# Single mutations in a 63-residue minibinder against a HIRAN domain-containing protein

## Sequences and site

The target was the HIRAN domain-containing protein from Glutamicibacter; the sequence shown may be one domain of it.

Target sequence: MSFFKTLADAIAKDVAKNKPSELPIPESDTMSSAVVGEEYYLTDRQIRNLKPGYLVASPEPKNKHDRNAVVLHDTTGRKIGYMYASLAKKYQPLLKKTGPIKVPMTKNGNVIKYQIATVAALKKYVAKL

Starting binder sequence: SRAERLRRELEALADLFVEEYRNAVRQGDSPEAAAREAFEIVLRKLRRLVRELAEEEEEEEEQ

Structure prediction before any mutation:
């Protein structure tokens, strides 16, 4: 039984009408960045015990603190944290065009990291639609 | 050991600083703005690490 298949099914269930997608973008055109704000949603133990997997990056334009917010959920729909604000400002317009995207998640110590297409690569992808 | 764990955690934060600096520069930020932003991200996580260590010491001292 595939852990990733179970995760994909959970995302579909949690994201009302918009199915997260894996974009056909080469790994060389991706970058790694840290989740921020995870301490508001997860305990220290939950952060330590979090295993590699996937996150779903989605626009959150109704966020009261940042209209440019990009939220990161796990594949069960639990909010894990956010993309940091200056980066989110560049990604949110593109994510509004692609819809939610599934991105690999890893850990380095207690740092939760995700791998996402660079802004340039995502712009190229969006331009080809 | 606690020292080895601390070193690993600090190394992870150093890696994060460089990574987020490069991300910001790639996105068009000046070197100064990129460094400031990377520092703020790392500082938030460093504060959490320090808090966790202080809590562990308190627990050990209660014995």
């Amino acid at each position: 039984m595939s852990f990733f298949k179970t995760l994909a099914d959970a995302i579909a269930k949690d994201v009302a009408k918009n199915k997260p997608s894996e974009l056909p973008i080469p790994e060389s055109d991706t970058m790694s960045s840290a989740v921020v704000g995870e301490e508001y949603y997860l305990t220290d133990r939950q952060i330590r015990n979090l295993k590699p997997g996937y996150l779903v990056a989605s626009p959150e334009p109704k966020n009261k603190h940042d209209r440019n917010a990009v939220v990161l959920h796990d594949t069960t729909g639990r909010k894990i944290g956010y993309m940091y604000a200056s980066l989110a400002k560049k990604y949110q317009p593109l994510l509004k065009k692609t819809g939610p995207i599934k991105v690999p998640m890893t850990k380095n110590g207690n740092v939760i990291k995700y791998q996402i297409a660079t802004v340039a690569a995502l712009k190229k992808y969006v331009a080809k639609l | 050991s606690r020292a080895e764990r601390l070193r690993r955690e600090l190394e992870a934060l150093a890696d994060l600083f460089v990574e987020e600096y490069r991300n910001a520069v790639r996105q068009g930020d000046s070197p100064e703005a990129a460094a400031r932003e990377a520092f703020e991200i790392v500082l938030r996580k460093l504060r959490r690490l320090v808090r966790e260590l202080a809590e562990e010491e308190e627990e050990e001292e209660e014995q």

Everything reported here, structures and outcomes alike, was computed by a structure prediction model; no binding was measured in an assay.

The modelled site on the target combines several surfaces. A strand, M31 to A34, offers polar backbone and two serines, and runs into a loop at V35 and V36. A helix carries both acidic residues (E38, E39, D44) and basic ones (R45, R48). Around these lie Y84, S86, L87 and K90, the loop residues G109 and N110, and the strand residues N108, V111 and K113.

The binder met this site with two helices. In helix 1, binder E19, E20 and N23 bonded along the M31 to A34 strand, while A12 and L16 made contacts with N108, A34 and V111. In helix 2, binder K45, R48 and R51 faced the target's acidic residues, and E37 and I41 lay against Y84. Each round below tested one mutation on the template, meaning the best design up to that point.

## Round 1: L16V

Binder L16 sits in helix 1, where it made nonpolar contact with target A34 and V111. The mutation replaced leucine with valine, a shorter side chain that is also nonpolar.

L16V is predicted to be beneficial, by a plain margin, and it became the template. V16 kept its contact with V111 but no longer touched A34. Elsewhere, binder E9 exchanged its contacts with G109 and N110 for a salt bridge with target R48, and the backbone of binder K45 gained an H-bond to N110. Binder D29 lost its salt bridge with K90. The smaller side chain may simply fit better here, although the contacts that shifted around it make the cause uncertain.

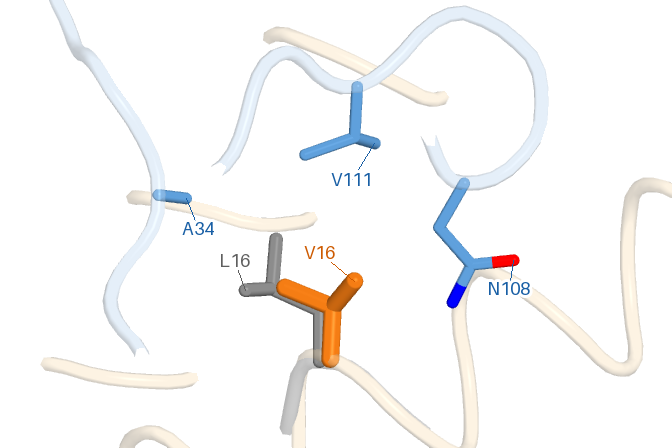
Close-up of L16V, with the old side chain in gray, the new one in orange and target residues A34, N108 and V111 in blue. The close-ups each come from a single predicted structure, whose polar contacts are dashed; the discussion ignores those that don't recur across predictions.

## Round 2: R48K

Binder R48, in helix 2, lay against target E38, D44 and I47. Its side chain formed a salt bridge with E38 and an H-bond to the backbone of N110. Lysine keeps the positive charge but has a different, smaller head group.

The mutant scores far below the template, which was retained. K48 touched only E39, and both the salt bridge and the N110 bond were gone. Binder E9 also lost its salt bridge with target R48, and the backbone bond from binder K45 to N110 disappeared. Positive charge alone was evidently not enough; arginine's larger, multiply bonding head group probably serves this spot better.

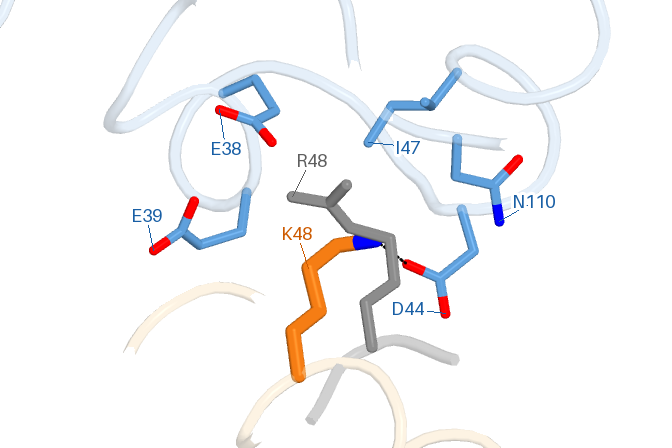
Close-up of R48K with target residues E38, E39, D44, I47 and N110.

## Round 3: E20Y

Binder E20, in helix 1, contacted target S33 and Y84. Its side chain formed H-bonds to both and to the backbone of A34. Tyrosine exchanges the small acidic group for a large aromatic ring.

E20Y is expected to hurt, clearly though not drastically, and the template stood. Y20 rested against target Y84, but the bonds to S33 and A34 were lost. Binder N23, nearby on the same helix, also lost its contacts with M31 and S32. The likely reason is that an aromatic ring does not replace a compact, charged acceptor of H-bonds beside this polar strand.

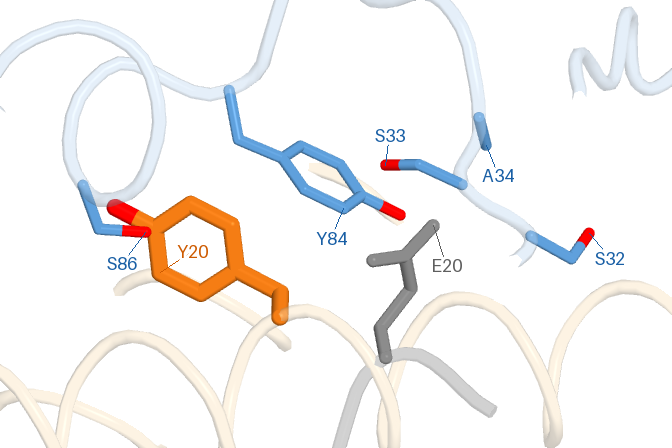
Close-up of E20Y with target residues S32, S33, A34, Y84 and S86.

## Round 4: N23L

Binder N23, in helix 1, touched target M31, and its side chain formed an H-bond to the backbone of S32. Leucine is similar in size but has no polar group.

N23L comes out far behind in the prediction, so the template did not change. The model did not settle on a dependable placement for L23, and its new contacts cannot be read. What is certain is that leucine's side chain cannot form the H-bond to S32, which probably contributed to the loss.

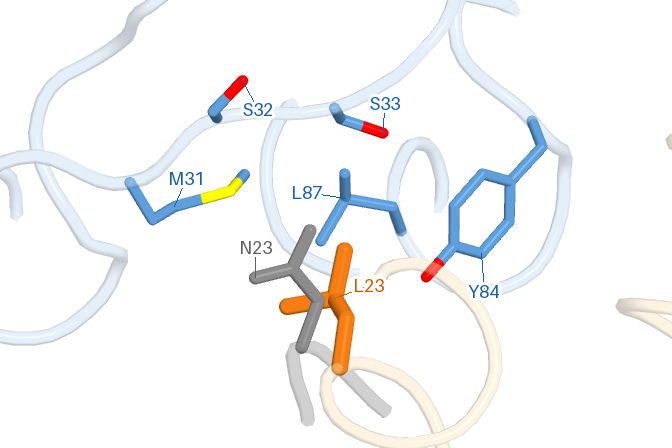
Close-up of N23L with target residues M31, S32, S33, Y84 and L87.

## Round 5: E20D

This round returned to binder E20 and its bonds to target S33, Y84 and the A34 backbone. Aspartate carries the same negative charge on a side chain one carbon shorter.

The mutation is predicted to be strongly deleterious, and the template was kept. D20 still touched Y84, and its backbone formed an H-bond there, but the contacts with S33 and A34 vanished. Charge was preserved while reach was not, so side-chain length seems to matter at this position. E20Y had lost the same two strand contacts.

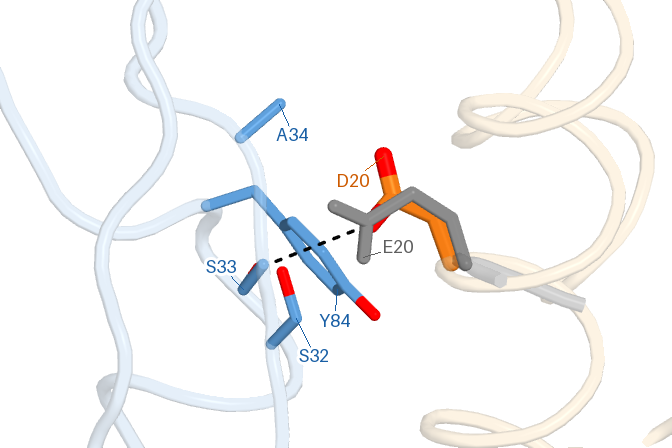
Close-up of E20D with target residues S32, S33, A34 and Y84.

## Round 6: K45R

Binder K45, in helix 2, had several roles. Its side chain formed a salt bridge with target E38 and an H-bond to the backbone of V35, and it lay against V111. Its own backbone bonded to N110. Arginine keeps the charge but has a bulkier head group.

K45R scores far below the template, which again stayed in place. R45 retained the bonds to E38 and V35 but lost both the contact with V111 and the backbone bond to N110. The extra bulk may have disturbed a close fit, since the charged contacts themselves survived.

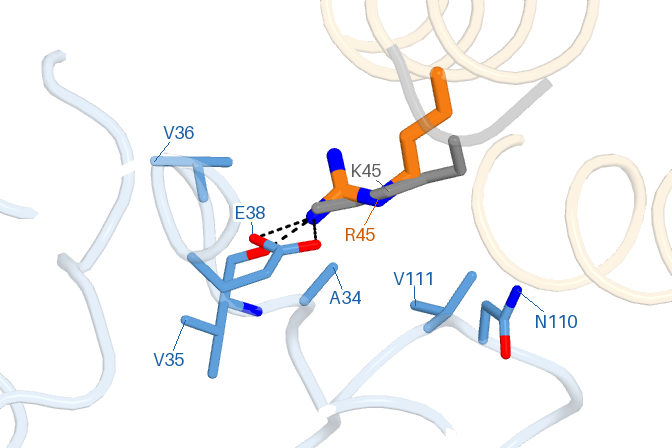
Close-up of K45R with target residues A34, V35, V36, E38, N110 and V111.

## Round 7: R48G

Binder R48 was tested again, this time as glycine, which has no side chain. At stake were its salt bridge with target E38, its H-bond to the N110 backbone and its contacts with D44 and I47.

R48G is expected to hurt badly, and it was not carried forward. G48 made no steady contact with the target. As with R48K, binder E9 lost its salt bridge with target R48 and the backbone of binder K45 let go of N110. Removing the charge and bulk together leaves nothing to engage the acidic patch, the simplest explanation for the result.

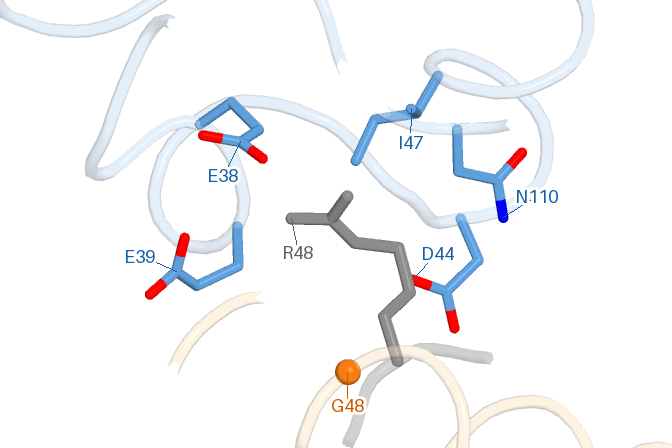
Close-up of R48G with target residues E38, E39, D44, I47 and N110.

## Round 8: R44P

Binder R44, in helix 2, formed a salt bridge with target E39 in the template. Proline removes the charge and cannot supply a backbone H-bond donor, which often disfavors it inside a helix.

R44P is predicted to be beneficial, by a plain margin, and it became the new template alongside L16V. P44 had only a marginal contact with E39, and binder E20 lost its contacts with Y84 while keeping those to S33 and A34. The contacts do not explain the gain. They suggest only that the salt bridge with E39 was dispensable.

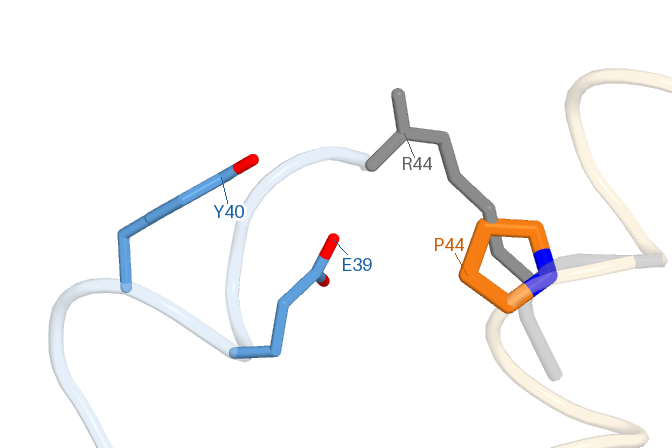
Close-up of R44P with target residues E39 and Y40.

## Round 9: E61A

Binder E61 lies in the acidic tail of helix 2 and had no steady contact with the target. Alanine removes its charge.

The mutation is predicted to be neutral, and the template was unchanged. A61 made no steady contact either, consistent with a position away from the modelled interface.

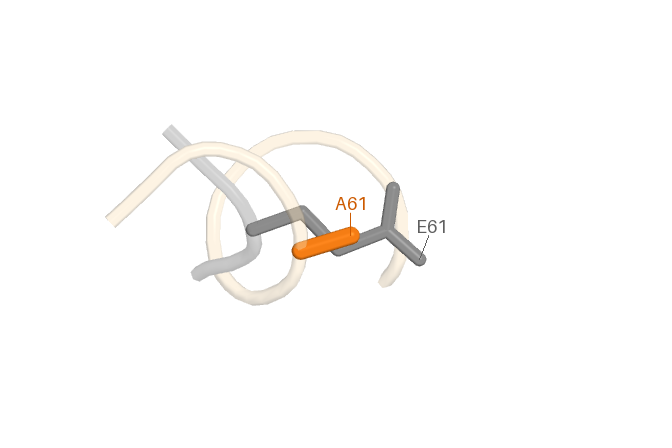
Close-up of E61A, with no target residue near enough to be drawn.

## Round 10: E37V

Binder E37, near the start of helix 2, lay against target Y84 and formed an H-bond to S86. Valine is smaller, nonpolar and unable to make that bond.

E37V scores level with the template, which was kept. V37 still rested against Y84, but the bond to S86 was lost, as was a salt bridge between binder E59 and target R45. The retained contact with Y84 may be enough here, with the S86 bond adding little.

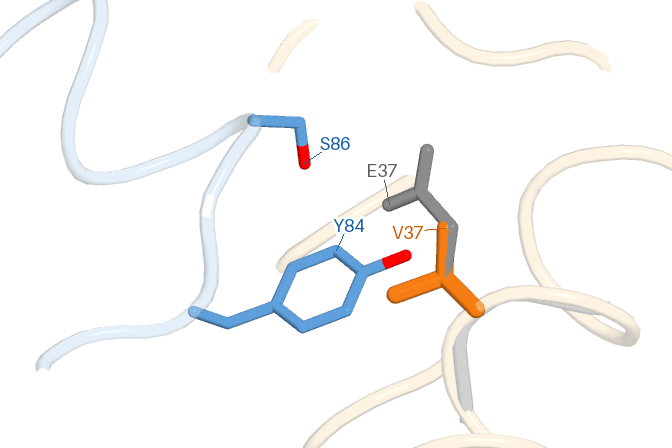
Close-up of E37V with target residues Y84 and S86.

## Round 11: E52P

Binder E52, in helix 2, formed a salt bridge with target R48. Proline removes the acid and, within a helix, tends to disturb the backbone.

E52P comes out far behind in the prediction and was dropped. P52 had no steady contact with the target. Binder E9 also lost its salt bridge with target R48, and the backbone of binder K45 lost its bond to N110. Loss of the acidic group and strain in the helix are both plausible causes, and this mutation cannot separate them.

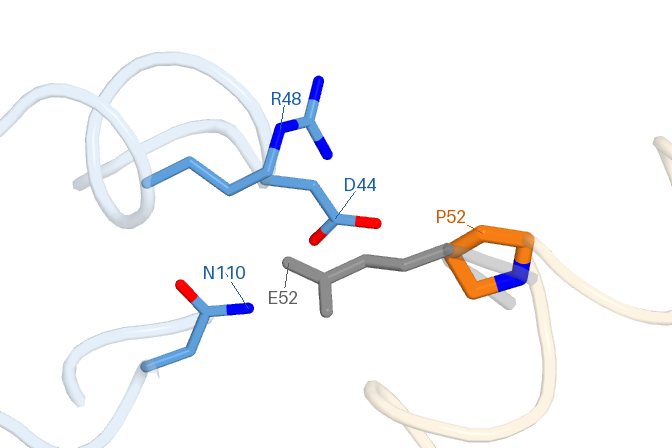
Close-up of E52P with target residues D44, R48 and N110.

## Round 12: L53V

Binder L53, in helix 2, had no steady contact with the target. Valine is a slightly smaller nonpolar replacement.

L53V is predicted to be neutral, leaving the template as it was. V53 did not reach the target either, so a small change in size had no visible consequence at the interface.

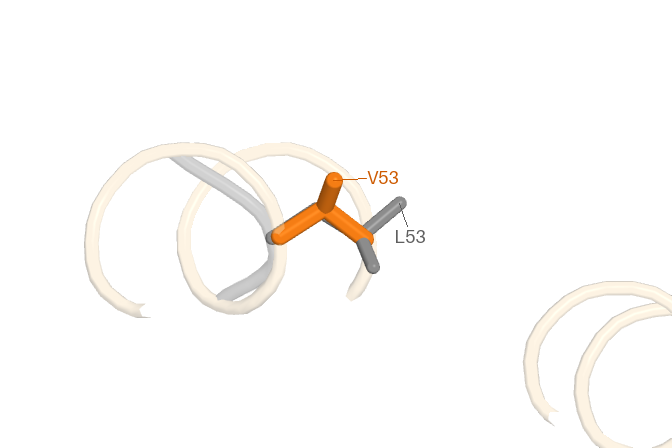
Close-up of L53V, with no target residue near enough to be drawn.

## Round 13: A3E

Binder A3, near the start of helix 1, made no steady contact with the target. Glutamate adds length and a negative charge.

The prediction puts A3E on a par with the template, which was retained. E3 found no steady partner on the target, which fits the absence of an effect.

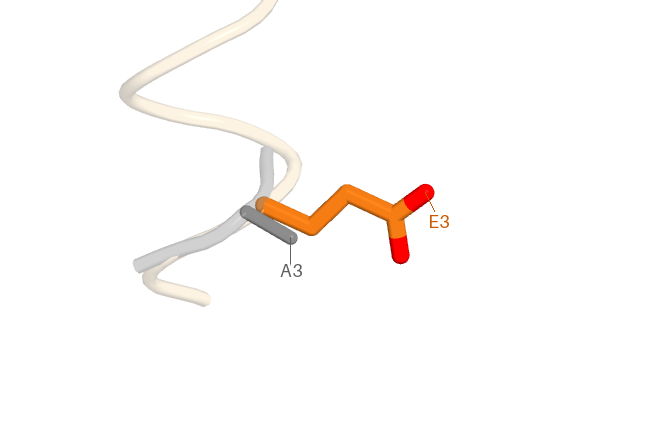
Close-up of A3E, with no target residue near enough to be drawn.

## Round 14: E52D

Binder E52 and its salt bridge with target R48 were tested again, now with aspartate, which keeps the charge but is one carbon shorter.

E52D is predicted to be strongly deleterious, and the template stood. D52 lost the salt bridge and instead sat near target D44, a like charge. The contacts of binder E9 with R48 and of the K45 backbone with N110 were lost, as they were with E52P. Since no proline was involved this time, the shorter reach toward R48 is a reasonable explanation.

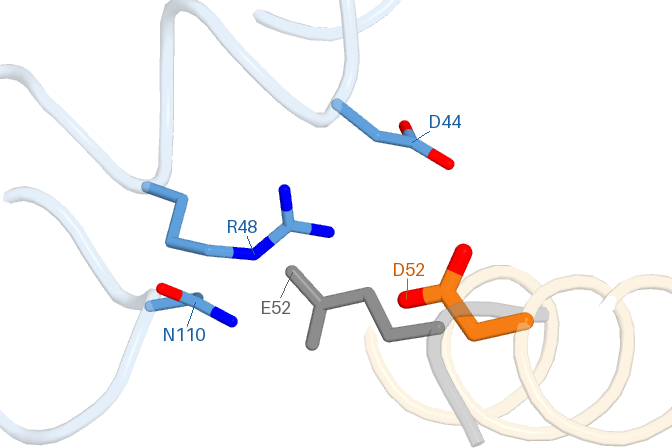
Close-up of E52D with target residues D44, R48 and N110.

## Round 15: K45H

Binder K45 still held target E38, the V35 backbone and V111, with its own backbone bonded to N110. Histidine is shorter, aromatic and often uncharged.

K45H scores far below the template and was not adopted. H45 kept contact with V111 and formed an H-bond to E38, but lost the bonds to V35 and N110. Binder E9 also lost its salt bridge with target R48. Histidine probably lacks the reach and dependable charge of lysine.

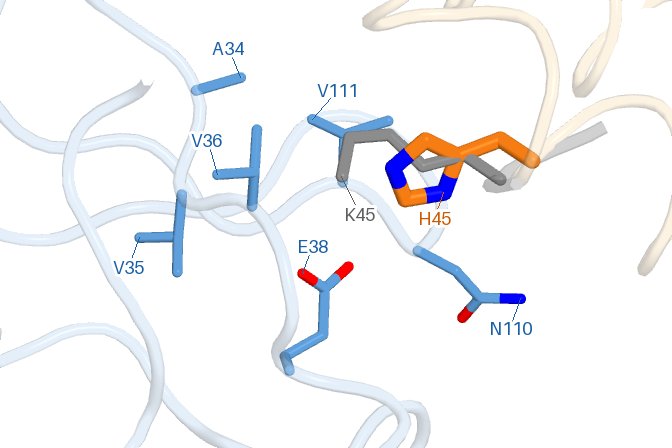
Close-up of K45H with target residues A34, V35, V36, E38, N110 and V111.

## Round 16: R36G

Binder R36, near the start of helix 2, had no steady contact with the target. Glycine removes the whole side chain and its charge.

R36G is predicted to be neutral, and the template was kept. G36 made no steady contact, so neither the charge nor the bulk of R36 appears to matter to the interface.

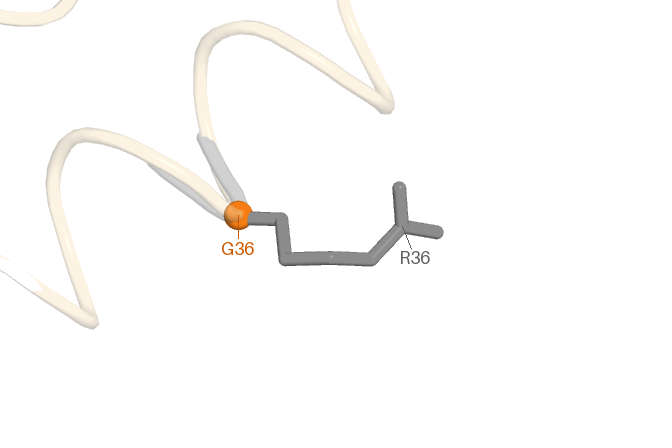
Close-up of R36G, with no target residue near enough to be drawn.

## Final design

The best design overall carries L16V and R44P, and is predicted to be far better than the starting design.

Final binder sequence: SRAERLRRELEALADVFVEEYRNAVRQGDSPEAAAREAFEIVLPKLRRLVRELAEEEEEEEEQ

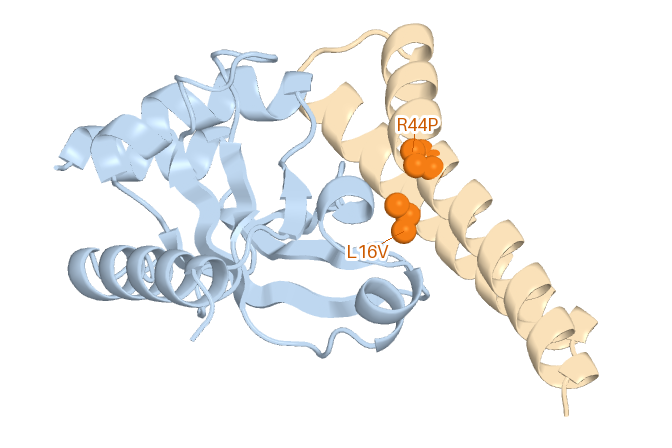
The whole final complex, with the target in pale blue, the binder in pale orange and the side chains that differ from the start as orange spheres.

## What this target wants from a binder

The predictions favor a binder that meets the target's M31 to A34 strand with polar side chains of the right length. Position 20 wants glutamate: aspartate and tyrosine both lost S33 and A34, and both fell behind. Position 23 favors asparagine, which can bond to the S32 backbone; leucine cannot.

Against the target's mixed-charge helix, the predictions favor exact matches over charge alone. Binder position 48 wants arginine, since lysine and glycine both lost E38 and N110. Position 45 wants lysine, as neither arginine nor histidine kept all its contacts. Position 52 wants glutamate to reach target R48. All six failures at these three positions also lost the K45 backbone bond to N110, which hints that this contact marks a well-seated helix 2, though it does not prove a cause.

Position 16 favors valine over leucine beside V111. Proline was favored at position 44 for reasons the contacts do not show, yet it failed at 52, so it is no general remedy. Position 37 tolerated valine, and the single changes tried at 3, 36, 53 and 61, away from the target, made little difference.

The main things to avoid are shortening an acid that reaches a partner, swapping lysine and arginine as if they were equivalent, and placing a greasy side chain where the strand's backbone needs an H-bond.